Substitutions in a minibinder against a flavin reductase like domain

The binder covers a surface of strands, loops and a helix edge on a flavin reductase like domain-containing protein from unclassified Chloroflexota. Structures and outcomes are computed rather than measured, so every statement about binding is a prediction from a modelled interface.

Target sequence: MPVDRDRYRALAGSFPTGVTIVTTLDASGAPRGLTTQSFVGLSTEPPLMIVAIDKSSRTLAIVREHRSFVVNFLKFGAEEVATRFASKSDDKFAGIKWKPSAAANGAPILHECVVAYAECEIVREVEAGDHWILIAGVQGGDVLGGTPLLYYRRTYAAWPDEKPAPTIS

Starting binder: SEEELEEALKELEEEIESDEEMSKALKELAKEVEAAMKGKSSSESLYAQERVLFRAWRKSPNRRRYMPALRRFFRAAMRFADRLDRR

Folding the sequences together gives this model.
């Protein structure tokens, strides 16, 4: 028997993730975006990444129509931005600085909010349960550095400052 | 280089010549690029004009035809804007 919703959320929440904002352009050229933790690196050759987007998201159809998007890997300190892009607000980009991606056909790079970003084009789309999986070719990006924003048990956190313990002792 | 950016700009201007909205947006962006080369503008001002051009492009019925020249120009423009941030 499949787990119930509460058990599923407990299981999924036990896996710490980064936090991303997926951004794109709508048909009028206006910026759109949504926060997700459902990102996975997939392949090195060819370079592919995966994001999973809830079917109820207004942004899903827009990403699928534009065929290009940016994955913005949020930095620690961008919690308010993450919360805003997770909401149903009509003015998510108010007060947010961004530059248009060349490789993602104008999709927003949130250059002041990120440790890195990936400029993506959809290669394949797979419907799965209450989500669509977008498999995307990585056409560009940059690693800016800094402390990433983490998400664990529905709580934001910072990457710890301490060095990892040696693997052999 | 600044030369690479100027060459890409001219190529794009020729490609979109018949598109009034894109040509207007590109002229404004070109003025901002020139000001930035003289130290009289910022990367944020360039990004603002770049957003206007992408908006016009997205609405254009010819957007697919313009895409190669647009991409070449914006790659050069982004490198230029990034250098401004380092100054």
């Amino acid at each position: 028997m499949p787990v119930d919703r509460d058990r599923y959320r407990a299981l999924a929440g036990s896996f710490p993730t980064g936090v991303t904002i997926v951004t794109t352009l709508d048909a009028s050229g206006a910026p759109r975006g949504l926060t997700t933790q459902s990102f996975v690196g997939l392949s090195t050759e060819p370079p592919l990444m995966i994001v999973a987007i809830d079917k109820s998201s207004r942004t899903l159809a827009i990403v699928r129509e534009h065929r290009s998007f940016v994955v913005n890997f949020l930095k620690f300190g961008a919690e308010e931005v993450a919360t805003r892009f997770a909401s149903k607000s009509d003015d998510k980009f108010a007060g947010i600085k961004w530059k248009p991606s060349a490789a993602a056909n104008g999709a927003p790079i949130l250059h002041e909010c990120v440790v890195a970003y990936a400029e993506c084009e959809i290669v394949r789309e797979v419907e799965a349960g209450d989500h669509w999986i977008l498999i995307a070719g990585v056409q560009g990006g940059d690693v800016l550095g800094g402390t990433p924003l983490l998400y664990y048990r529905r709580t934001y956190a910072a990457w710890p400052d301490e060095k990892p313990a040696p693997t052999i002792s | 280089s600044e030369e690479e950016l100027e060459e890409a700009l001219k190529e794009l201007e020729e490609e979109i010549e018949s598109d009034e909205e894109m040509s207007k947006a590109l002229k404004e962006l070109a003025k901002e690029v020139e000001a930035a080369m003289k130290g009289k503008s910022s990367s944020e001002s360039l990004y603002a004009q770049e957003r206007v051009l992408f908006r016009a492009w997205r609405k254009s019925p010819n957007r697919r035809r313009y895409m190669p020249a647009l991409r070449r120009f914006f790659r050069a423009a982004m490198r230029f804007a990034d250098r401004l941030d380092r100054r």

Helix 3 of the 87-residue binder lies across target residues 97–106 and reaches Asp26–Gly29, while helix 4 meets Lys99, Ala102 and Glu121. Each mutant is compared with the parent, the best design so far.

Mutant 1. Lysine in place of Phe74, in helix 4, gives a large predicted loss. The phenylalanine rests on target Ala102, whereas the mutant has no reliable pose. A charged group probably suits this nonpolar contact poorly.

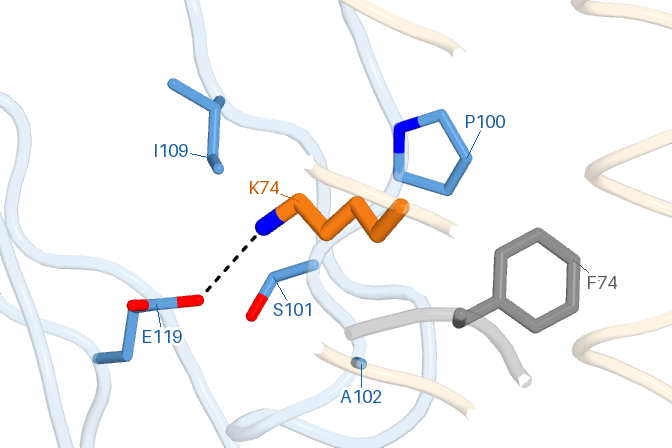
Lysine in place of Phe74 near target Ala102, with the old side chain gray, the new one orange and target residues blue. Dashes in these pictures mark polar contacts in a single prediction; the description keeps to bonds found in a majority of the models.

Mutant 2. Serine in place of Arg51 (helix 3) and glutamine in place of Met67 (helix 4) rank far lower. Arg51 hydrogen-bonds to the backbone of target Trp98 and lies against Trp98 and Pro100, while Met67 only grazes Asn105. No dependable pose emerges, plausibly because serine lacks arginine's reach.

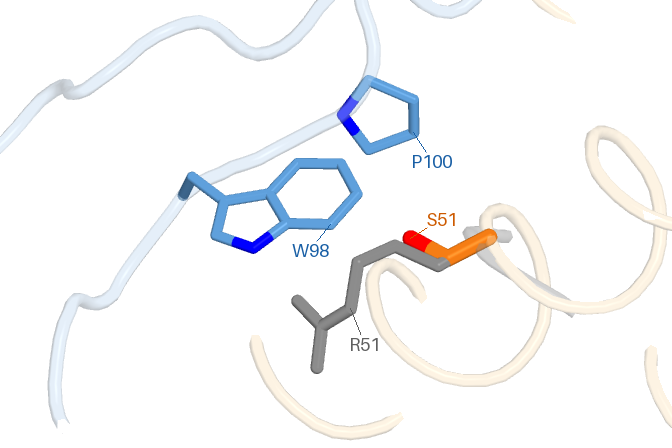
Serine in place of Arg51, with target Trp98 and Pro100.

Mutant 3. Tyrosine in place of Phe54, in helix 3, is predicted to improve binding greatly and is carried forward. Both rings cover target Pro100, Asn105 and Gly106, and binder Tyr47 takes over Glu50's packing against Pro100. These contacts hardly explain the gain, though the added hydroxyl may suit the nearby polar backbone.

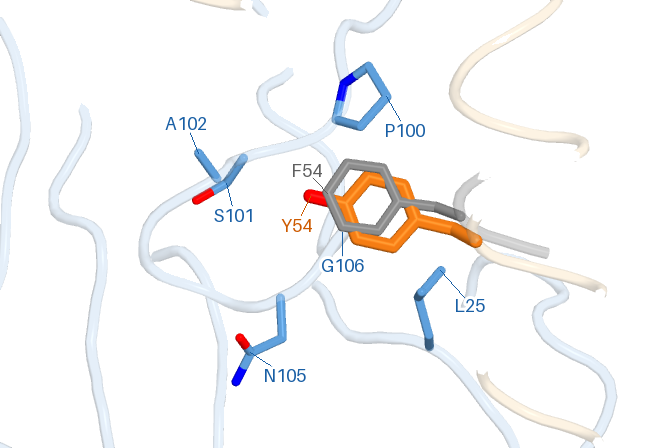
Tyrosine in place of Phe54, with target Pro100, Ser101, Asn105 and Gly106.

Mutant 4. With aspartate in place of Lys59 (helix 3) and leucine in place of Phe74, the modelled interface deteriorates sharply. The original residues lie against target Ser28 and Ala102, respectively, and the mutant cannot be placed with confidence. Either the charge reversal or the lost ring could be responsible.

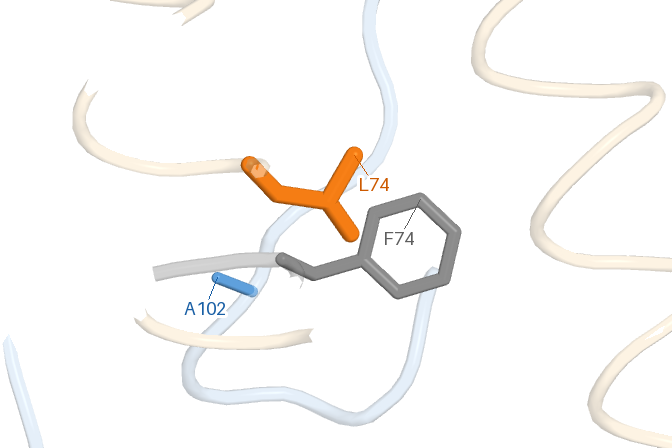
Leucine in place of Phe74, with target Ala102.

Mutant 5. Tyrosine in place of Glu44, in helix 3, has a strongly negative predicted effect. In this parent the glutamate only brushes target Lys97 and His111, yet the mutant's pose is uncertain. Such light contacts explain little, but a bulky neutral ring may fit badly beside Lys97.

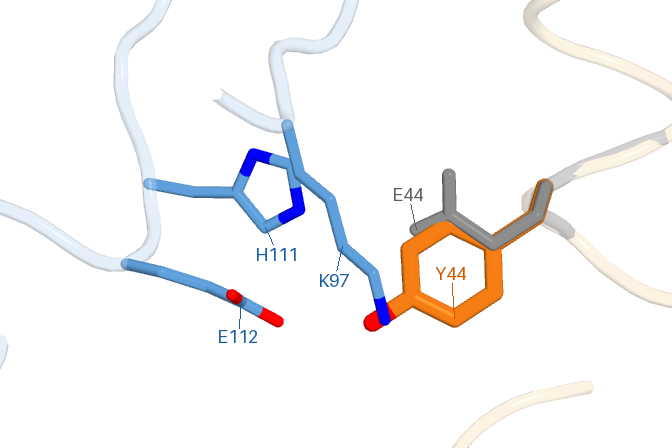
Tyrosine in place of Glu44, overlaid on the parent's pose, with target Lys97, His111 and Glu112.

Mutant 6. Isoleucine in place of Arg51, asparagine in place of Tyr54, histidine in place of Arg55 and methionine in place of Arg71 rank far lower. In the parent, these residues hydrogen-bond to target Trp98, cover Pro100, touch Gly29 and form a salt bridge with Glu121, respectively. No reliable pose remains, and the loss cannot be assigned to one substitution.

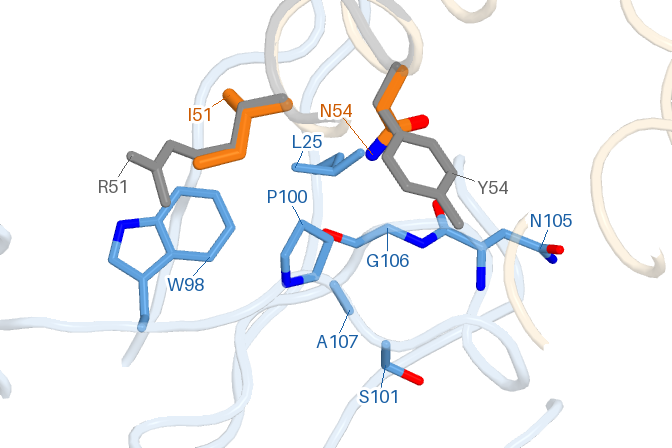
Asparagine in place of Tyr54 and isoleucine in place of Arg51, overlaid on the parent's pose, with target Trp98, Pro100 and Asn105.

Mutant 7. Phenylalanine in place of Tyr47, histidine in place of Arg51, serine in place of Lys59 and lysine in place of Arg75 give a large predicted loss. In helix 3, Tyr47 lies on target Lys99 and Pro100, and Lys59 on Ser28; Arg75 of helix 4 skims Ala102. The pose becomes uncertain, perhaps because histidine is too short to keep Arg51's bond to Trp98.

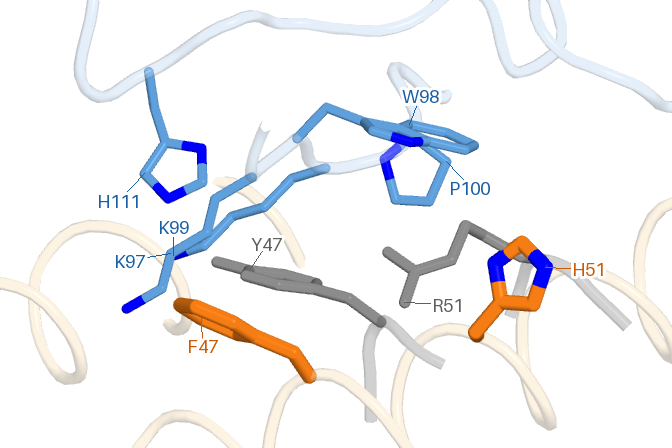
Phenylalanine in place of Tyr47 and histidine in place of Arg51, with target Trp98, Lys99 and Pro100.

Mutant 8. Valine in place of Arg51 and methionine in place of Arg58, both in helix 3, are predicted to impair binding severely. Arg58 hydrogen-bonds to target His66 and the Asp26 backbone, and touches Ala27 and Gly29. Neither new side chain can donate a hydrogen bond, and no trustworthy pose results.

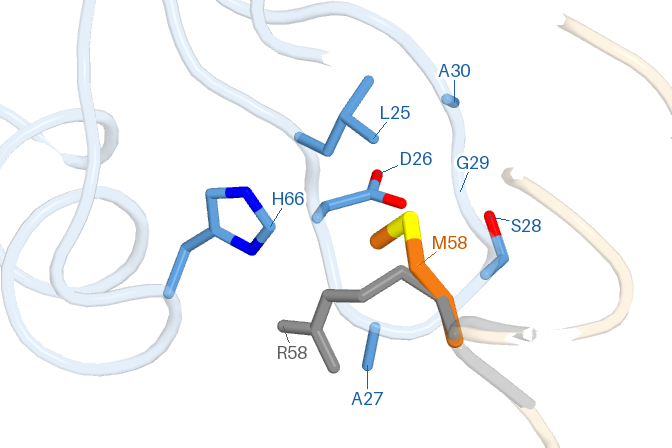
Methionine in place of Arg58, overlaid on the parent's pose, with target Asp26, Ala27, Gly29 and His66.

Mutant 9. Isoleucine in place of Arg58 and lysine in place of Arg71 rank higher and form the new parent. Isoleucine trades the arginine's hydrogen bonds for nonpolar contact with target Leu25 and Ala27, while lysine preserves helix 4's salt bridge to Glu121. Binder Trp57 loses contact with His66. Arg58's bonds thus appear dispensable, which points toward Arg51 in mutant 8.

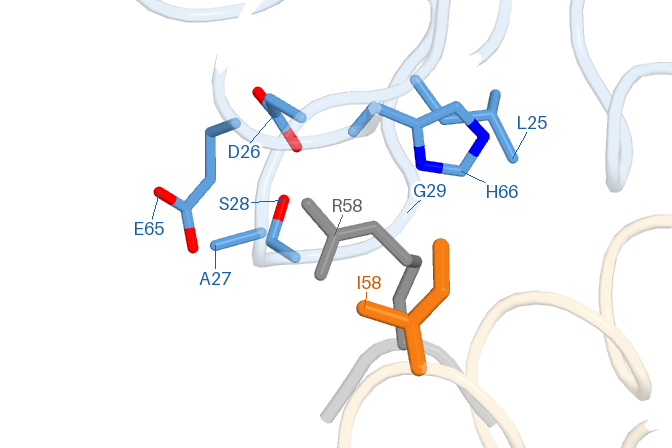
Isoleucine in place of Arg58, with target Leu25, Ala27 and His66.

Mutant 10. Glutamate in place of Lys40, alanine in place of both Arg51 and Arg55, and serine in place of Met78 have a strongly negative predicted effect. Loop position 40 has no lasting contact before or after. Ala51 touches target Leu25 and Trp98 without the hydrogen bond, Ala55 only skims Asp26–Gly29, and Ser78 loses methionine's faint contacts. The binder shifts, and Tyr54 loses a hydrogen bond to the Ser101 backbone. New contacts, including a salt bridge from Glu44 to target Lys97, apparently fail to compensate.

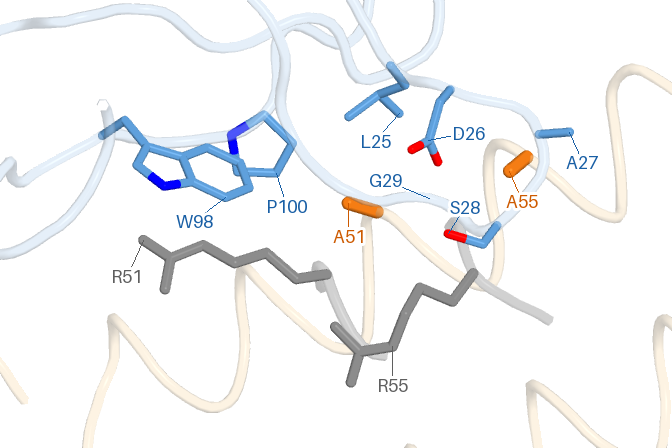
Alanine in place of Arg51 and Arg55, with target Leu25, Gly29 and Trp98.

Mutant 11. Alanine in place of Ser45, in helix 3, leaves the ranking essentially unchanged. Neither residue makes lasting contact with the target, and the parent is retained.

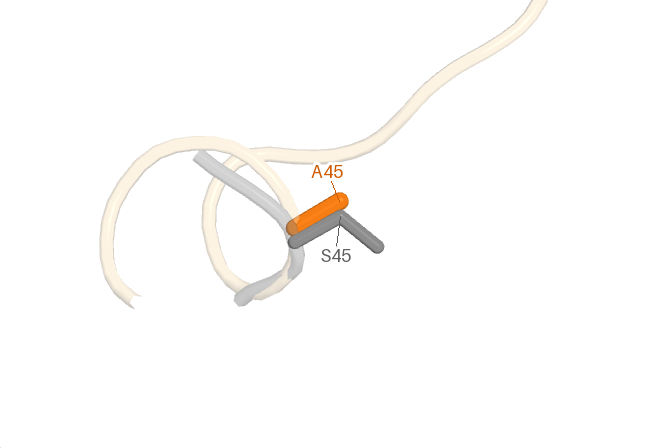
Alanine in place of Ser45, with no target residue close enough to draw.

Mutant 12. With aspartate in place of Glu44 and arginine in place of Lys59, the modelled interface deteriorates. Asp44 gains a salt bridge to target Lys97, but Arg59 merely brushes Ala27 and Ser28, where lysine sits against Ser28. An added charge pair evidently does not guarantee a predicted gain.

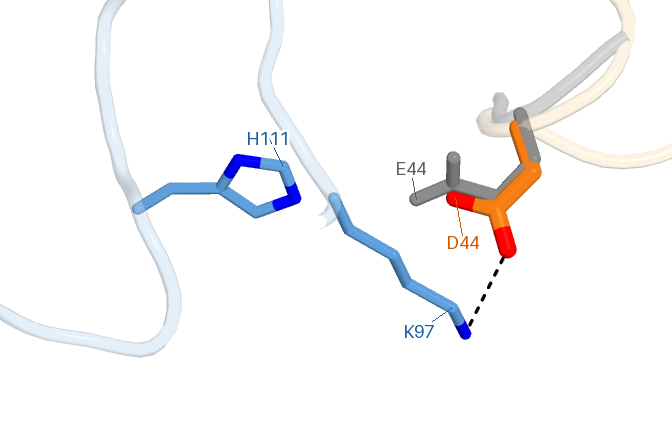
Aspartate in place of Glu44, with target Lys97 and His111.

Mutant 13. Glutamate in place of Arg64, in helix 4, has a neutral predicted effect and is not kept. Neither side chain engages the target steadily, which probably explains why the charge reversal is tolerated.

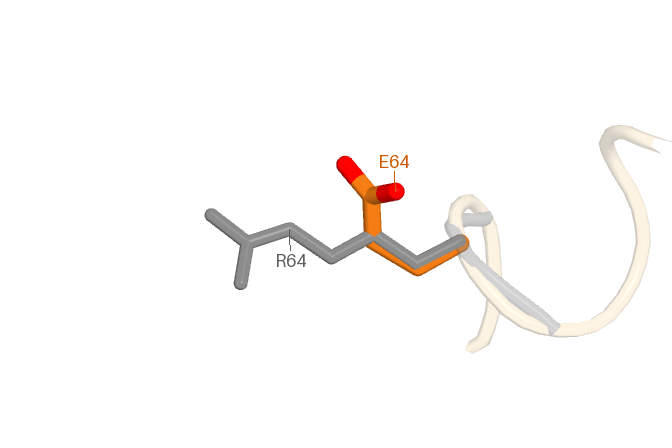
Glutamate in place of Arg64, with no target residue within drawing range.

Mutant 14. Glutamine in place of both Glu13 and Glu50, methionine in place of Phe74 and alanine in place of Met78 give a predicted gain, and all are carried forward. Position 13, in helix 1, stays clear of the target. Gln50 settles against target Pro100, which glutamate only grazes, and binder Arg51 regains contact there. Met74 touches Ala102 lightly, Ala78 drops methionine's marginal contacts, Tyr54 loses its Ser101 bond and Ile58 leaves Leu25. Closer packing around Pro100 may outweigh these losses, although no substitution is isolated.

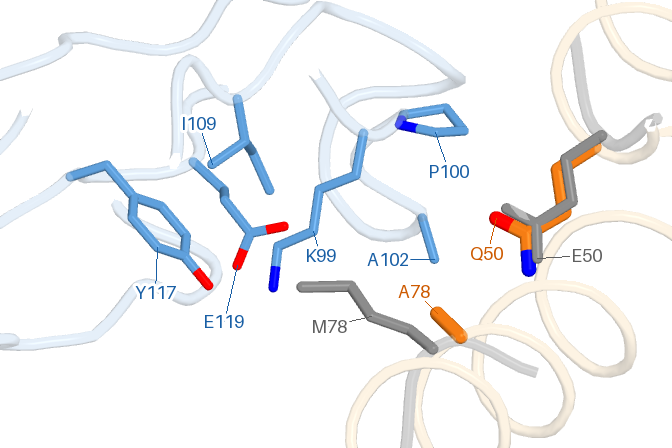
Alanine in place of Met78 and glutamine in place of Glu50, with target Lys99, Pro100 and Ala102.

Mutant 15. Aspartate in place of Glu44, phenylalanine in place of Tyr54, threonine in place of Ile58 and glutamine in place of Lys71 rank lower. Asp44 again pairs with target Lys97, and Thr58 exchanges Ala27 packing for a hydrogen bond to the Gly29 backbone. Gln71 keeps lysine's bond to Asn105 but loses the Glu121 salt bridge. Phe54 keeps the ring contacts yet reverses mutant 3, so the missing hydroxyl and charge are both plausible causes.

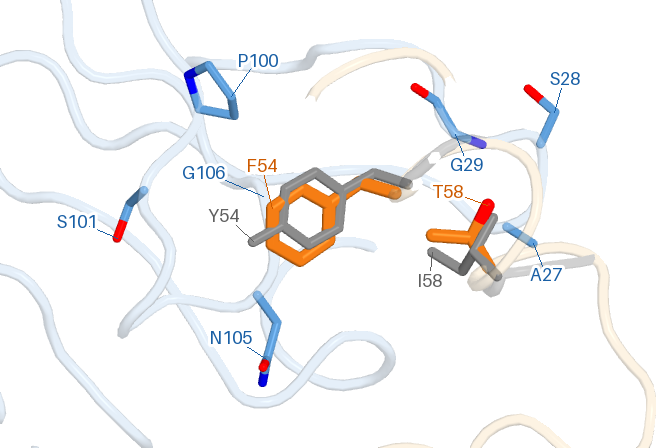
Phenylalanine in place of Tyr54 and threonine in place of Ile58, with target Ala27, Gly29, Pro100 and Asn105.

Mutant 16. Methionine in place of both Arg51 and Asp85, leucine in place of Ile58 and lysine in place of Met74 give a large predicted loss. In the parent, Ile58 rests on target Ala27, and Asp85 of helix 4 grazes His111. No reliable pose is found. Removing Arg51's bond to Trp98 and placing a charge beside Ala102 both echo earlier losses.

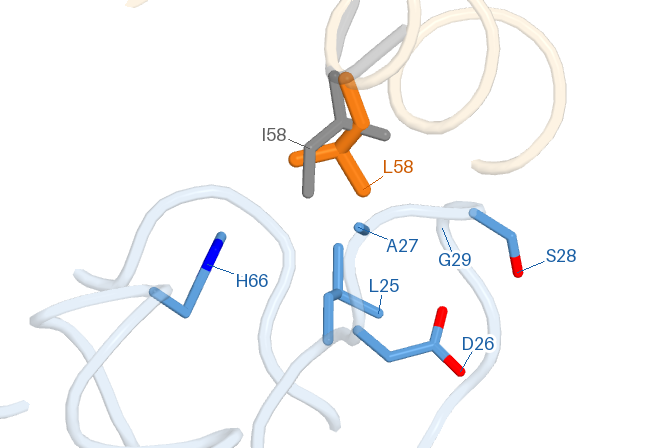
Leucine in place of Ile58, overlaid on the parent's pose, with target Leu25, Ala27 and His66.

Mutant 14 is the best design overall, ranking far higher than the start with a confidently predicted interface. It carries Gln13, Gln50, Tyr54, Ile58, Lys71, Met74 and Ala78.

Final binder: SEEELEEALKELQEEIESDEEMSKALKELAKEVEAAMKGKSSSESLYAQQRVLYRAWIKSPNRRRYMPALKRFMRAAARFADRLDRR

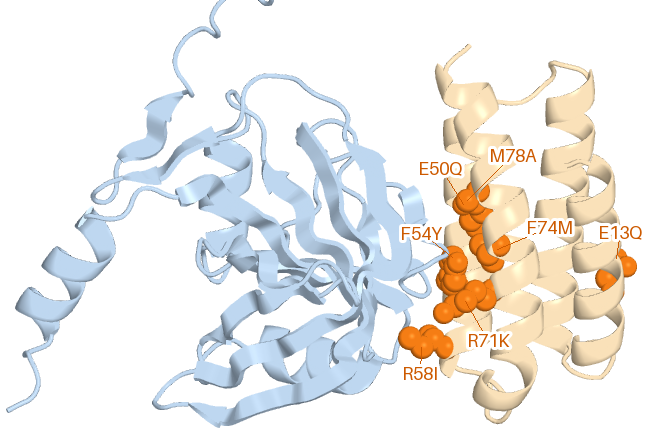
The final complex, with the target pale blue, the binder pale orange and side chains that differ from the start as orange spheres.

The predictions favor a binder that surrounds target Pro100 with Tyr47, Gln50, Arg51 and Tyr54. Tyrosine at 54 is the only predicted gain traced to a single substitution. Arginine at 51 supplies a long hydrogen-bond donor to the Trp98 backbone, and every mutant lacking it ranks far lower, though always with other substitutions present.

Around this core, the models favor nonpolar isoleucine at 58 against target Ala27, a positive charge at 71 facing Glu121 and an uncharged, nonpolar residue at 74 near Ala102. Lys59 against target Ser28 and Asp82 paired with target Lys99 persist from the start. The predictions argue against lysine at 74, tyrosine at 44 and, less directly, replacing Lys59 or shortening Glu44 to gain a salt bridge.